Computed effects of successive mutations in a 71-residue minibinder against the CobW C-terminal domain-containing protein of Paracoccus methylarcula

Target, CobW C-terminal domain-containing protein: MPVPARGHVPTPAPHGQFASLLLTPDGLVDAEGLAQALAGDPDITRAKGFVPTRTGLALLHVVGHRNSVEAATGDHPVGVVCIGLKGRLDPARLNRAMSDAEAAVRPVS

Starting binder, the first reference: GEEEEEEELERYRIQLRLLLYWFKDDPDDPYITFDAARELMEEAGGLSEEEREEFERLFEKYAREIEEREQ

Structure prediction before any mutation:
């Protein structure tokens, strides 16, 4: 049972412990595939953002090993921000996860 | 080129807006999002003064709301 009181990372440290990286899609994205890949990445603590899909804009949310994808409403910036410990985010691996999710979206012939 | 610089600045704005959007709605570990957003804002040399002021106002607003939730 988490103690609500203390979690004492609340004060922003002067030296910063976390960094972020933006993944930007070039086209339609398999949002569920991307969410699963990011949730499986050991260096990602959180990820959230919006990606275009065949059925419209989707909200992607990753917390630890859990993920969700749902339809988004309204206007939102397109992209997924990943957060992890400073120095641990691997841009090449994360951008590859986005590219793989884009490649997974193919027209039905 | 000038087009590449504008594109880089736009990606930076998107990244910052997405971080601030989370800061508002992150119920579990707001400090992770807060720390990442602060780090990014310290690197925000490419933003205009108006954009920087807008993001600093949002940052201060959400930091206050987080502190109030912890009381």
């Amino acid at each position: 049972m988490p103690v609500p009181a203390r979690g004492h990372v609340p004060t922003p440290a002067p030296h910063g412990q976390f960094a972020s990286l933006l993944l930007t899609p070039d086209g339609l994205v398999d949002a569920e595939g991307l969410a699963q890949a990011l949730a499986g990445d050991p260096d990602i603590t959180r990820a959230k953002g919006f990606v275009p899909t065949r059925t419209g804009l989707a909200l992607l949310h990753v917390v630890g090993h859990r993920n969700s994808v749902e339809a988004a409403t309204g206007d939102h910036p397109v992209g997924v921000v990943c957060i992890g410990l400073k120095g641990r985010l691997d841009p090449a691996r994360l951008n590859r996860a986005m590219s793989d999710a884009e490649a997974a979206v193919r027209p039905v012939s | 080129g000038e087009e590449e610089e504008e594109e880089e600045l736009e990606r930076y704005r998107i990244q910052l807006r997405l971080l601030l959007y989370w800061f508002k709605d992150d119920p579990d570990d707001p400090y992770i999002t807060f720390d990442a957003a602060r780090e990014l804002m310290e690197e925000a040399g490419g933003l205009s003064e108006e954009e920087r002021e807008e993001f600093e106002r949002l940052f201060e607003k959400y930091a206050r709301e987080i502190e109030e939730r912890e009381q």

The structures and binding effects described here all come from computation; none has been measured.

The first variant carries L18I, in helix 1 of the binder. In simulations of the complex with the target, it is predicted to bind about as favorably as the reference. L18 packs on F50, G79 and V81, all in target strands; I18 keeps G79 and V81 and exchanges F50 for P77 in a neighboring loop. The two side chains are equally large and equally nonpolar, which probably explains the small effect. The starting binder remains the reference.

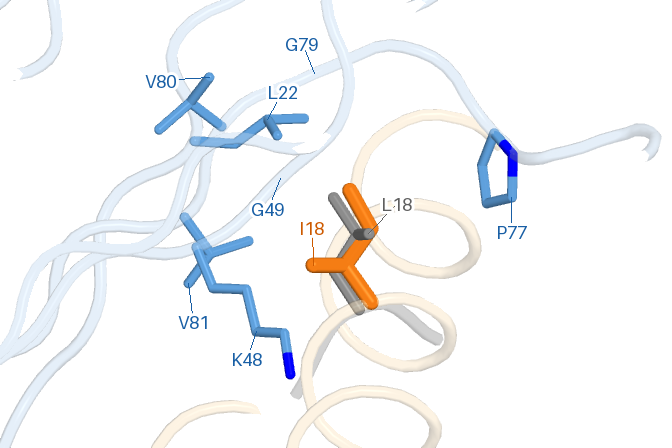
Close-up of L18I, with the old side chain in gray, the new one in orange and target residues, including F50's neighbor G49, P77, G79 and V81, in blue. The close-ups each come from a single predicted structure, whose polar contacts are dashed; some don't hold up in repeat predictions, and the text doesn't count them.

The next variant combines W22D, near the end of helix 1, with R38A in helix 2. In this variant, the binder's predicted hold on the target is weaker. W22 lies across target residues R46, A47, K48 and I83, whereas R38 only grazes A13. The model does not settle on a placement for either new side chain. The exchange gives up a broad aromatic surface, but with two mutations made together the cause stays open. The reference is retained.

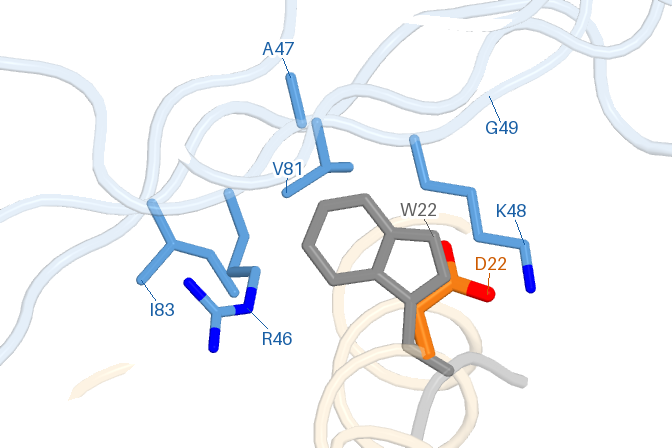
Close-up of W22D, the variant laid onto the earlier design's pose, with target residues R46, A47, K48 and I83 among those drawn.

L18M and R38K are then introduced together. The binder with both mutations is predicted to underperform the reference by a wide margin. In the reference, L18 packs on target F50, G79 and V81, and R38 makes only slight contact with A13. Neither replacement has a reliable modelled position. Methionine is nonpolar but longer and more flexible than leucine, so it may fill this site less well; R38K keeps the positive charge. The pair does not show which change matters, and it is not carried forward.

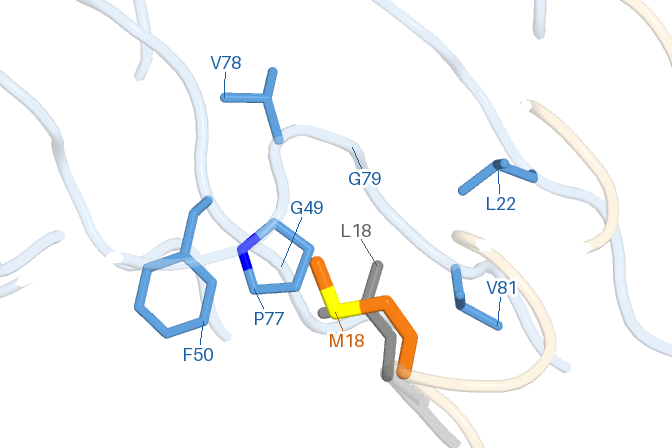
Close-up of L18M, with target residues L22, F50, P77, G79 and V81 among those drawn.

D29S, in the loop after helix 1, is paired with A36S in helix 2. Introduced into the binder, the two mutations give an affinity that is predicted to be compromised. D29 forms a salt bridge with target R46, and A36 packs on F18, A19 and I83. Serine at position 29 has no charge to offer the arginine, and serine at position 36 brings a hydroxyl to a largely nonpolar contact. Either could contribute, but the new side chains are not placed with confidence. The reference does not change.

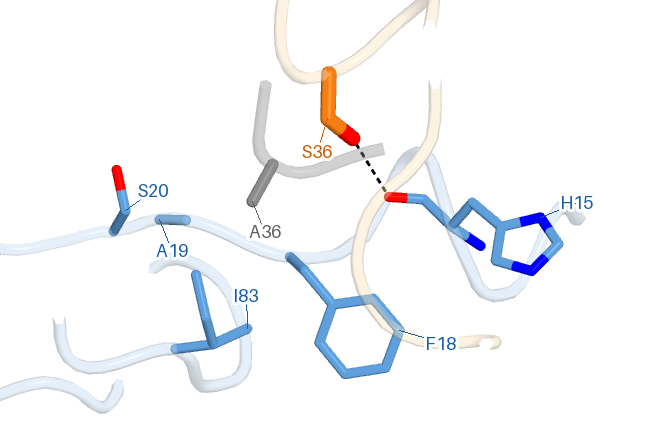
Close-up of A36S, with target residues H15, F18, A19, S20 and I83 drawn.

Y31E and D35Q both fall in helix 2. Variant Y31E/D35Q is annotated as affinity-enhancing, by prediction, and becomes the new reference. Position 31 has no lasting target contact before or after. D35 packs on target G16 and F18, and its side chain hydrogen-bonds to the backbone of Q17 and F18; in this model Q35 keeps only the packing on F18. Elsewhere, E39 gains packing on A19. These contacts do not account for the improvement, nor do they divide it between the two mutations.

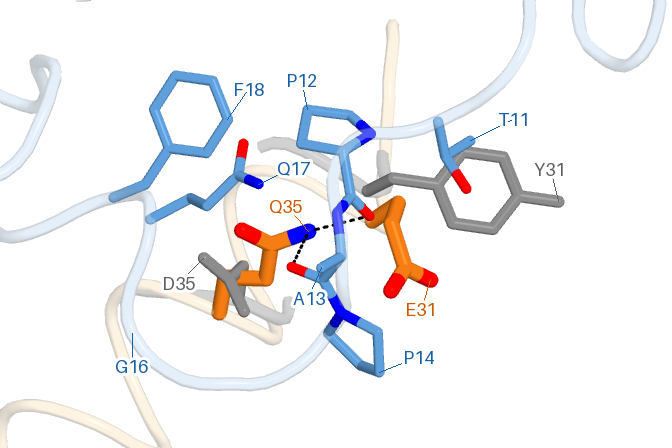
Close-up of D35Q and Y31E, with target residues P14, G16, Q17 and F18 among those drawn.

Against this new reference, L18D is combined with A36V. In simulations of the complex with the target, the L18D/A36V variant is predicted to bind far less favorably than the reference. L18 now packs on target F50, P77, G79 and V81, and A36 on F18, A19 and I83. L18D sets a negative charge in a nonpolar site, a likely penalty, while A36V adds bulk to a small residue already in contact. No dependable pose emerges for the new side chains, and their contributions cannot be separated. The reference stands.

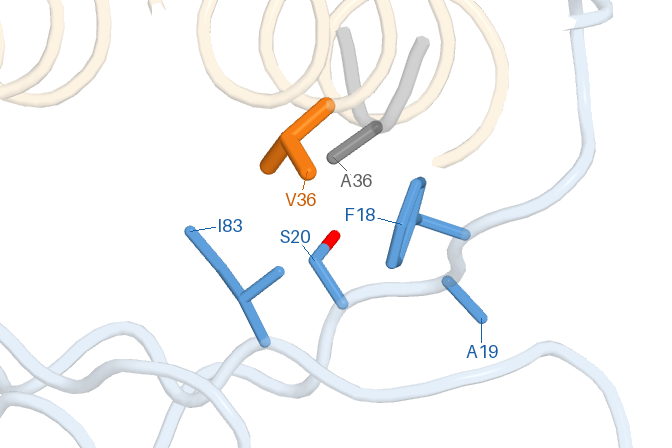
Close-up of A36V, with target residues F18, A19, S20 and I83 drawn.

E31K reverses the charge at position 31 in helix 2. In the E31K variant, the binder's predicted hold on the target is essentially unchanged. Neither glutamate nor lysine makes a steady contact with the target there. Around it, D29 gains a salt bridge with target R46 and E39 loses its packing on A19. A side chain without a partner can plausibly change charge at little cost. E31 is kept in the reference.

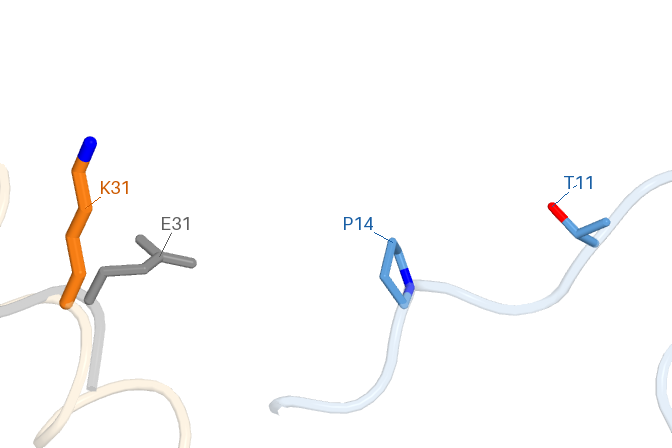
Close-up of E31K, with target residues T11 and P14 drawn.

E70K lies in helix 3, near the end of the chain. The binder with E70K is predicted to roughly match the reference. Neither side chain touches the target steadily, and the only listed difference is that E39 no longer packs on target A19. Distance from the main contact surface probably makes the charge reversal nearly neutral. The mutation is not carried forward.

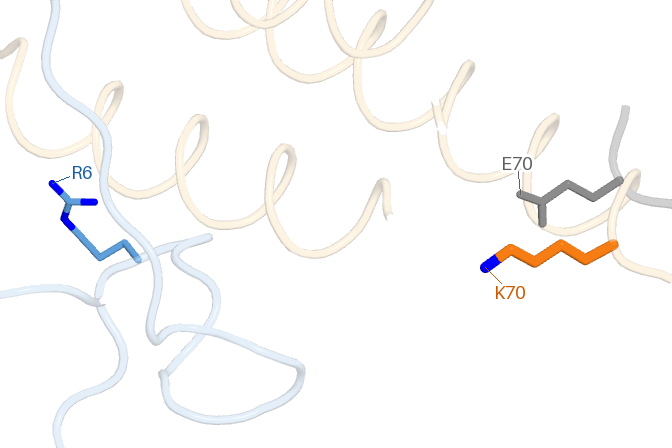
Close-up of E70K, with target residue R6 drawn.

I14A in helix 1 is combined with A36E in helix 2. Introduced into the binder, the pair gives a predicted affinity that is severely compromised. I14 packs on target L22, and A36 on F18, A19 and I83. I14A shortens a nonpolar side chain, and A36E puts a longer, charged one where a methyl group sat. Both changes suit these nonpolar neighbors poorly, though the new positions are unresolved and the blame cannot be assigned. The reference is unaltered.

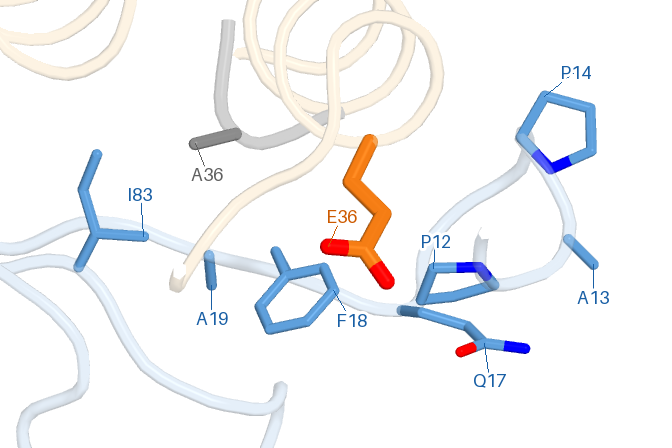
Close-up of A36E, the variant laid onto the earlier design's pose, with target residues Q17, F18, A19 and I83 among those drawn.

E31L replaces the glutamate in helix 2 with a nonpolar residue. Variant E31L is annotated as affinity-preserving, a prediction of little or no change. As with lysine, no steady target contact forms at position 31, and E39 loses its packing on A19. The site appears to tolerate negative, positive and nonpolar side chains alike, probably because none is held against the target. E31 remains.

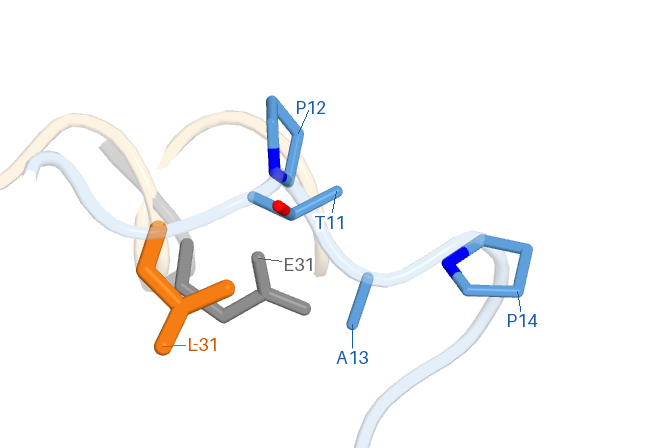
Close-up of E31L, with target residues T11, P12, A13 and P14 drawn.

L18N and L19R alter adjacent residues of helix 1. In simulations of the complex with the target, the L18N/L19R variant is predicted to bind far less favorably than the reference. L18 packs on target F50, P77, G79 and V81, and L19 on V81 and I83. Both mutations put polar groups, one of them charged, against a mostly nonpolar strand surface, a plausible reason for the large loss. The model gives no trustworthy placement for either, and the two effects remain merged. The reference is kept.

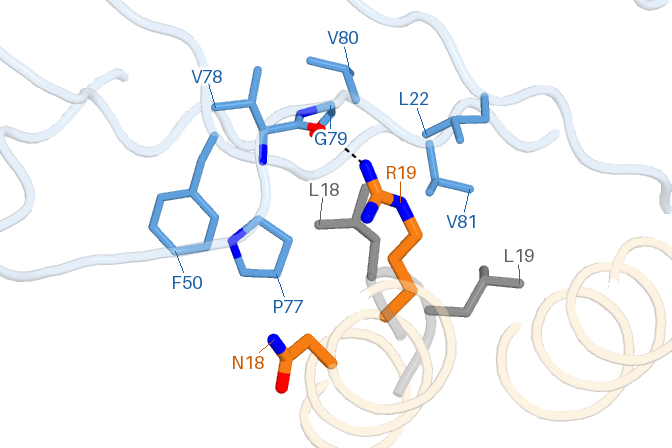
Close-up of L19R and L18N, with target residues F50, P77, G79, V81 and L22 among those drawn.

W22D is now made alone, in the reference carrying Y31E and D35Q. In the W22D variant, the binder's predicted hold on the target is stronger, and the mutation is carried forward. W22 packs on R46, A47, K48 and I83; D22 makes no steady contact, and the binder's pose shifts. I14 gains packing on P77, and the backbones of L19 and Y21 hydrogen-bond to K48, while Y21 loses H76 and A36 loses I83. An acid suits a neighborhood containing target R46 and K48, but the new pose may matter as much. The earlier, weaker W22D variant also carried R38A and lacked Y31E and D35Q, so the difference cannot be traced to one of these.

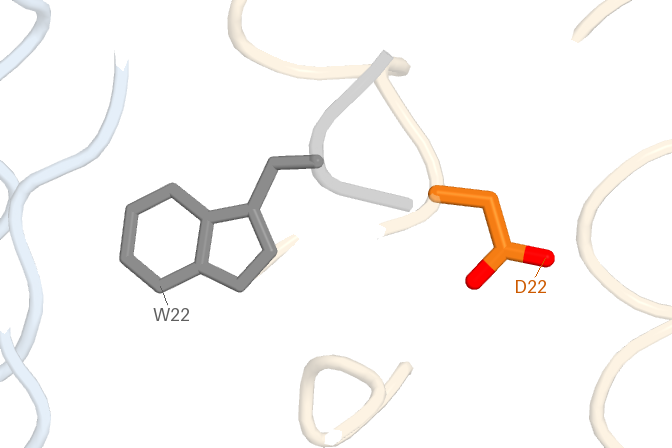
Close-up of W22D, the old binder laid onto the new pose, with no target residue close enough to be drawn.

Q15H changes a polar residue in helix 1. The binder with Q15H is predicted to underperform the reference. Q15 hydrogen-bonds to target S20, including its backbone, and packs on L22. H15 keeps a hydrogen bond to S20 and packs on L21 and L22, but loses the bond to the S20 backbone. The pose also shifts: R11 gains a hydrogen bond to the L22 backbone and D22 a salt bridge with R46, while I14 loses L22 and F23 loses L59. The incomplete replacement of glutamine's hydrogen bonding is one likely reason. Q15 stays.

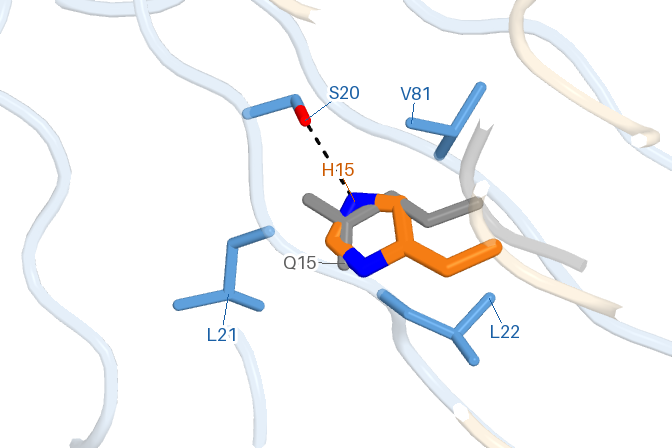
Close-up of Q15H, with target residues S20, L21, L22 and V81 drawn.

E39A removes a charged side chain from helix 2. Introduced into the binder, E39A gives a predicted affinity that is approximately conserved. E39 packs on target A19 and K86 and forms a salt bridge with K86; A39 merely brushes F18. In the shifted pose, Y21 regains packing on H76. The salt bridge therefore seems to add little net benefit, perhaps because K86 lies in a loop and can remain exposed to water. The mutation is not adopted.

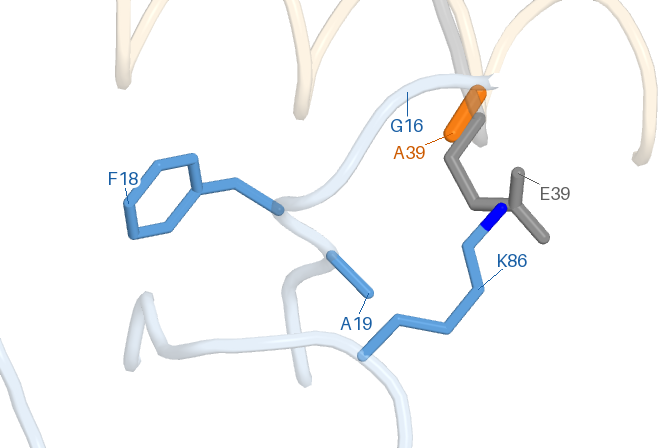
Close-up of E39A, with target residues G16, F18, A19 and K86 drawn.

Q15M in helix 1 and D29L in the following loop are tested together. Variant Q15M/D29L is annotated as strongly affinity-lowering, again by prediction. M15 packs on target L21, L22 and V81 but loses both hydrogen bonds to S20. L29 packs on R46 and K48, where D29 had only light contact with R46. The pose moves, and L18 loses G79 while L19 loses S20 and its backbone hydrogen bond to K48. Methionine cannot replace the amide's hydrogen bonding, and leucine offers no charge to the basic pair; their shares are unknown. The reference persists.

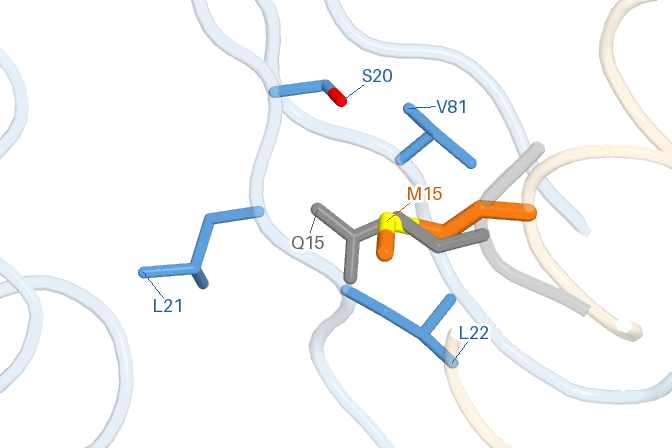
Close-up of Q15M, with target residues S20, L21, L22 and V81 drawn.

F23A, in helix 1, is joined by T33I in helix 2. In simulations of the complex with the target, the F23A/T33I variant is predicted to bind more favorably than the reference, and it takes over that role. F23 packs on target L59 and H61, contacts that A23 does not replace. T33 has no steady contact, whereas I33 packs on R46. As the pose shifts, Y21 packs on K48 and D22 gains packing on K48 and a salt bridge with R46; the backbone hydrogen bonds of L19 and Y21 to K48 disappear, as does D26's packing on H61. The new acid–base pairing may help, but neither mutation can claim the gain alone.

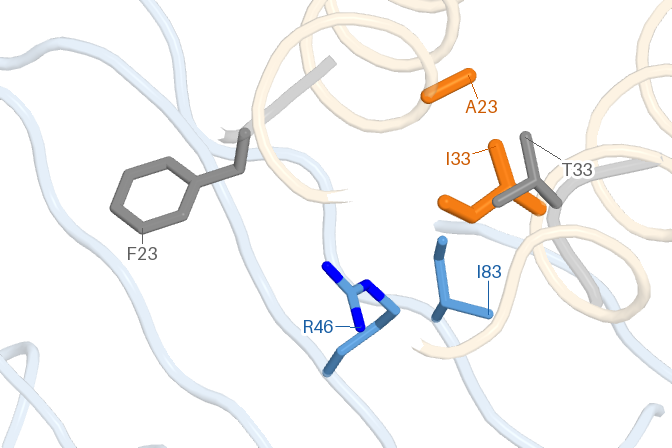
Close-up of F23A and T33I, the old binder laid onto the new pose, with target residues R46 and I83 drawn.

I14D and L19F both alter the nonpolar side of helix 1. In the I14D/L19F variant, the binder's predicted hold on the target is far weaker. I14 packs on L22 and P77, and L19 on V81 and I83. I14D brings charge to nonpolar neighbors, while L19F brings a larger aromatic ring to a position filled by leucine. The first is the plainer mismatch, but the pair leaves each contribution uncertain, and neither new side chain has a secure pose. The reference holds.

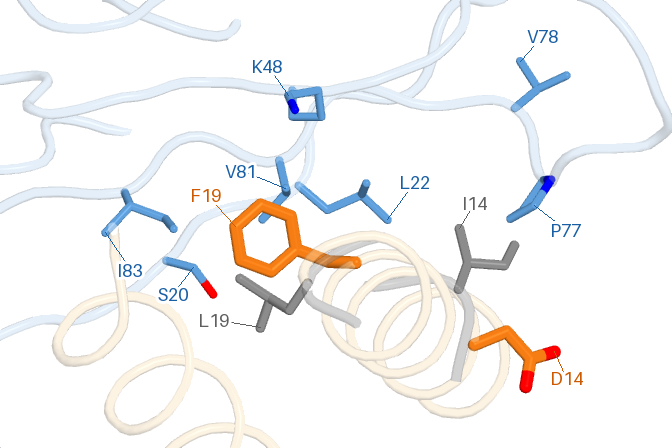
Close-up of L19F and I14D, the variant laid onto the earlier design's pose, with target residues L22, P77, V81 and I83 among those drawn.

D29A, in the loop, accompanies I32M in helix 2. The binder with D29A and I32M is predicted to underperform the reference. D29 forms a salt bridge with target R46, while A29 has only marginal contact with it. M32 retains the packing of I32 on F18, T45 and R46 and adds I83. Loss of the charge pair is therefore the likelier reason, although the two mutations are not separated. Neither enters the reference.

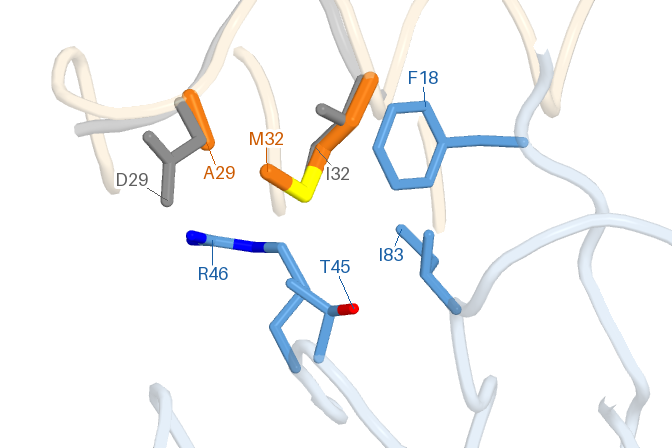
Close-up of I32M and D29A, with target residues F18, T45, R46 and I83 drawn.

The best predicted design is thus the reference carrying Y31E, D35Q, W22D, F23A and T33I, which is computed to bind far better than the starting binder.

Final binder: GEEEEEEELERYRIQLRLLLYDAKDDPDDPEIIFQAARELMEEAGGLSEEEREEFERLFEKYAREIEEREQ

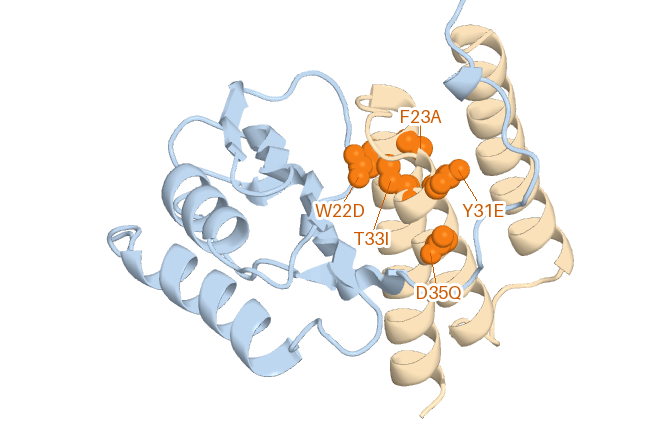
The whole final complex, with the target in pale blue, the binder in pale orange and the side chains that differ from the start as orange spheres.

Taken together, the predictions favor a binder whose helix 1 presents nonpolar side chains at positions 14, 18 and 19 to target L22, F50, P77, G79, V81 and I83. Leucine and isoleucine serve about equally at 18; polar or charged residues there appear only in poor variants, as does methionine, always alongside another mutation. Position 15 favors glutamine, which hydrogen-bonds to S20 and packs on L22. Around target R46 and K48, acids are favored: D22, D25, D26 and D29 all form salt bridges in the final model. Every replacement of D29 accompanies a loss, though never alone, and the benefit of D22 may depend on its background. In helix 2, I32 and I33 pack on R46, and Q35 packs on F18 and hydrogen-bonds to the backbone of Q17 and F18. Position 36 favors a small alanine; serine, valine and glutamate all occur in weaker pairs. Positions 31 and 70 appear tolerant, and E39 dispensable despite its salt bridge with K86. The main things to avoid are charge against the nonpolar strands, added bulk at 36 and loss of the hydrogen bonding at 15.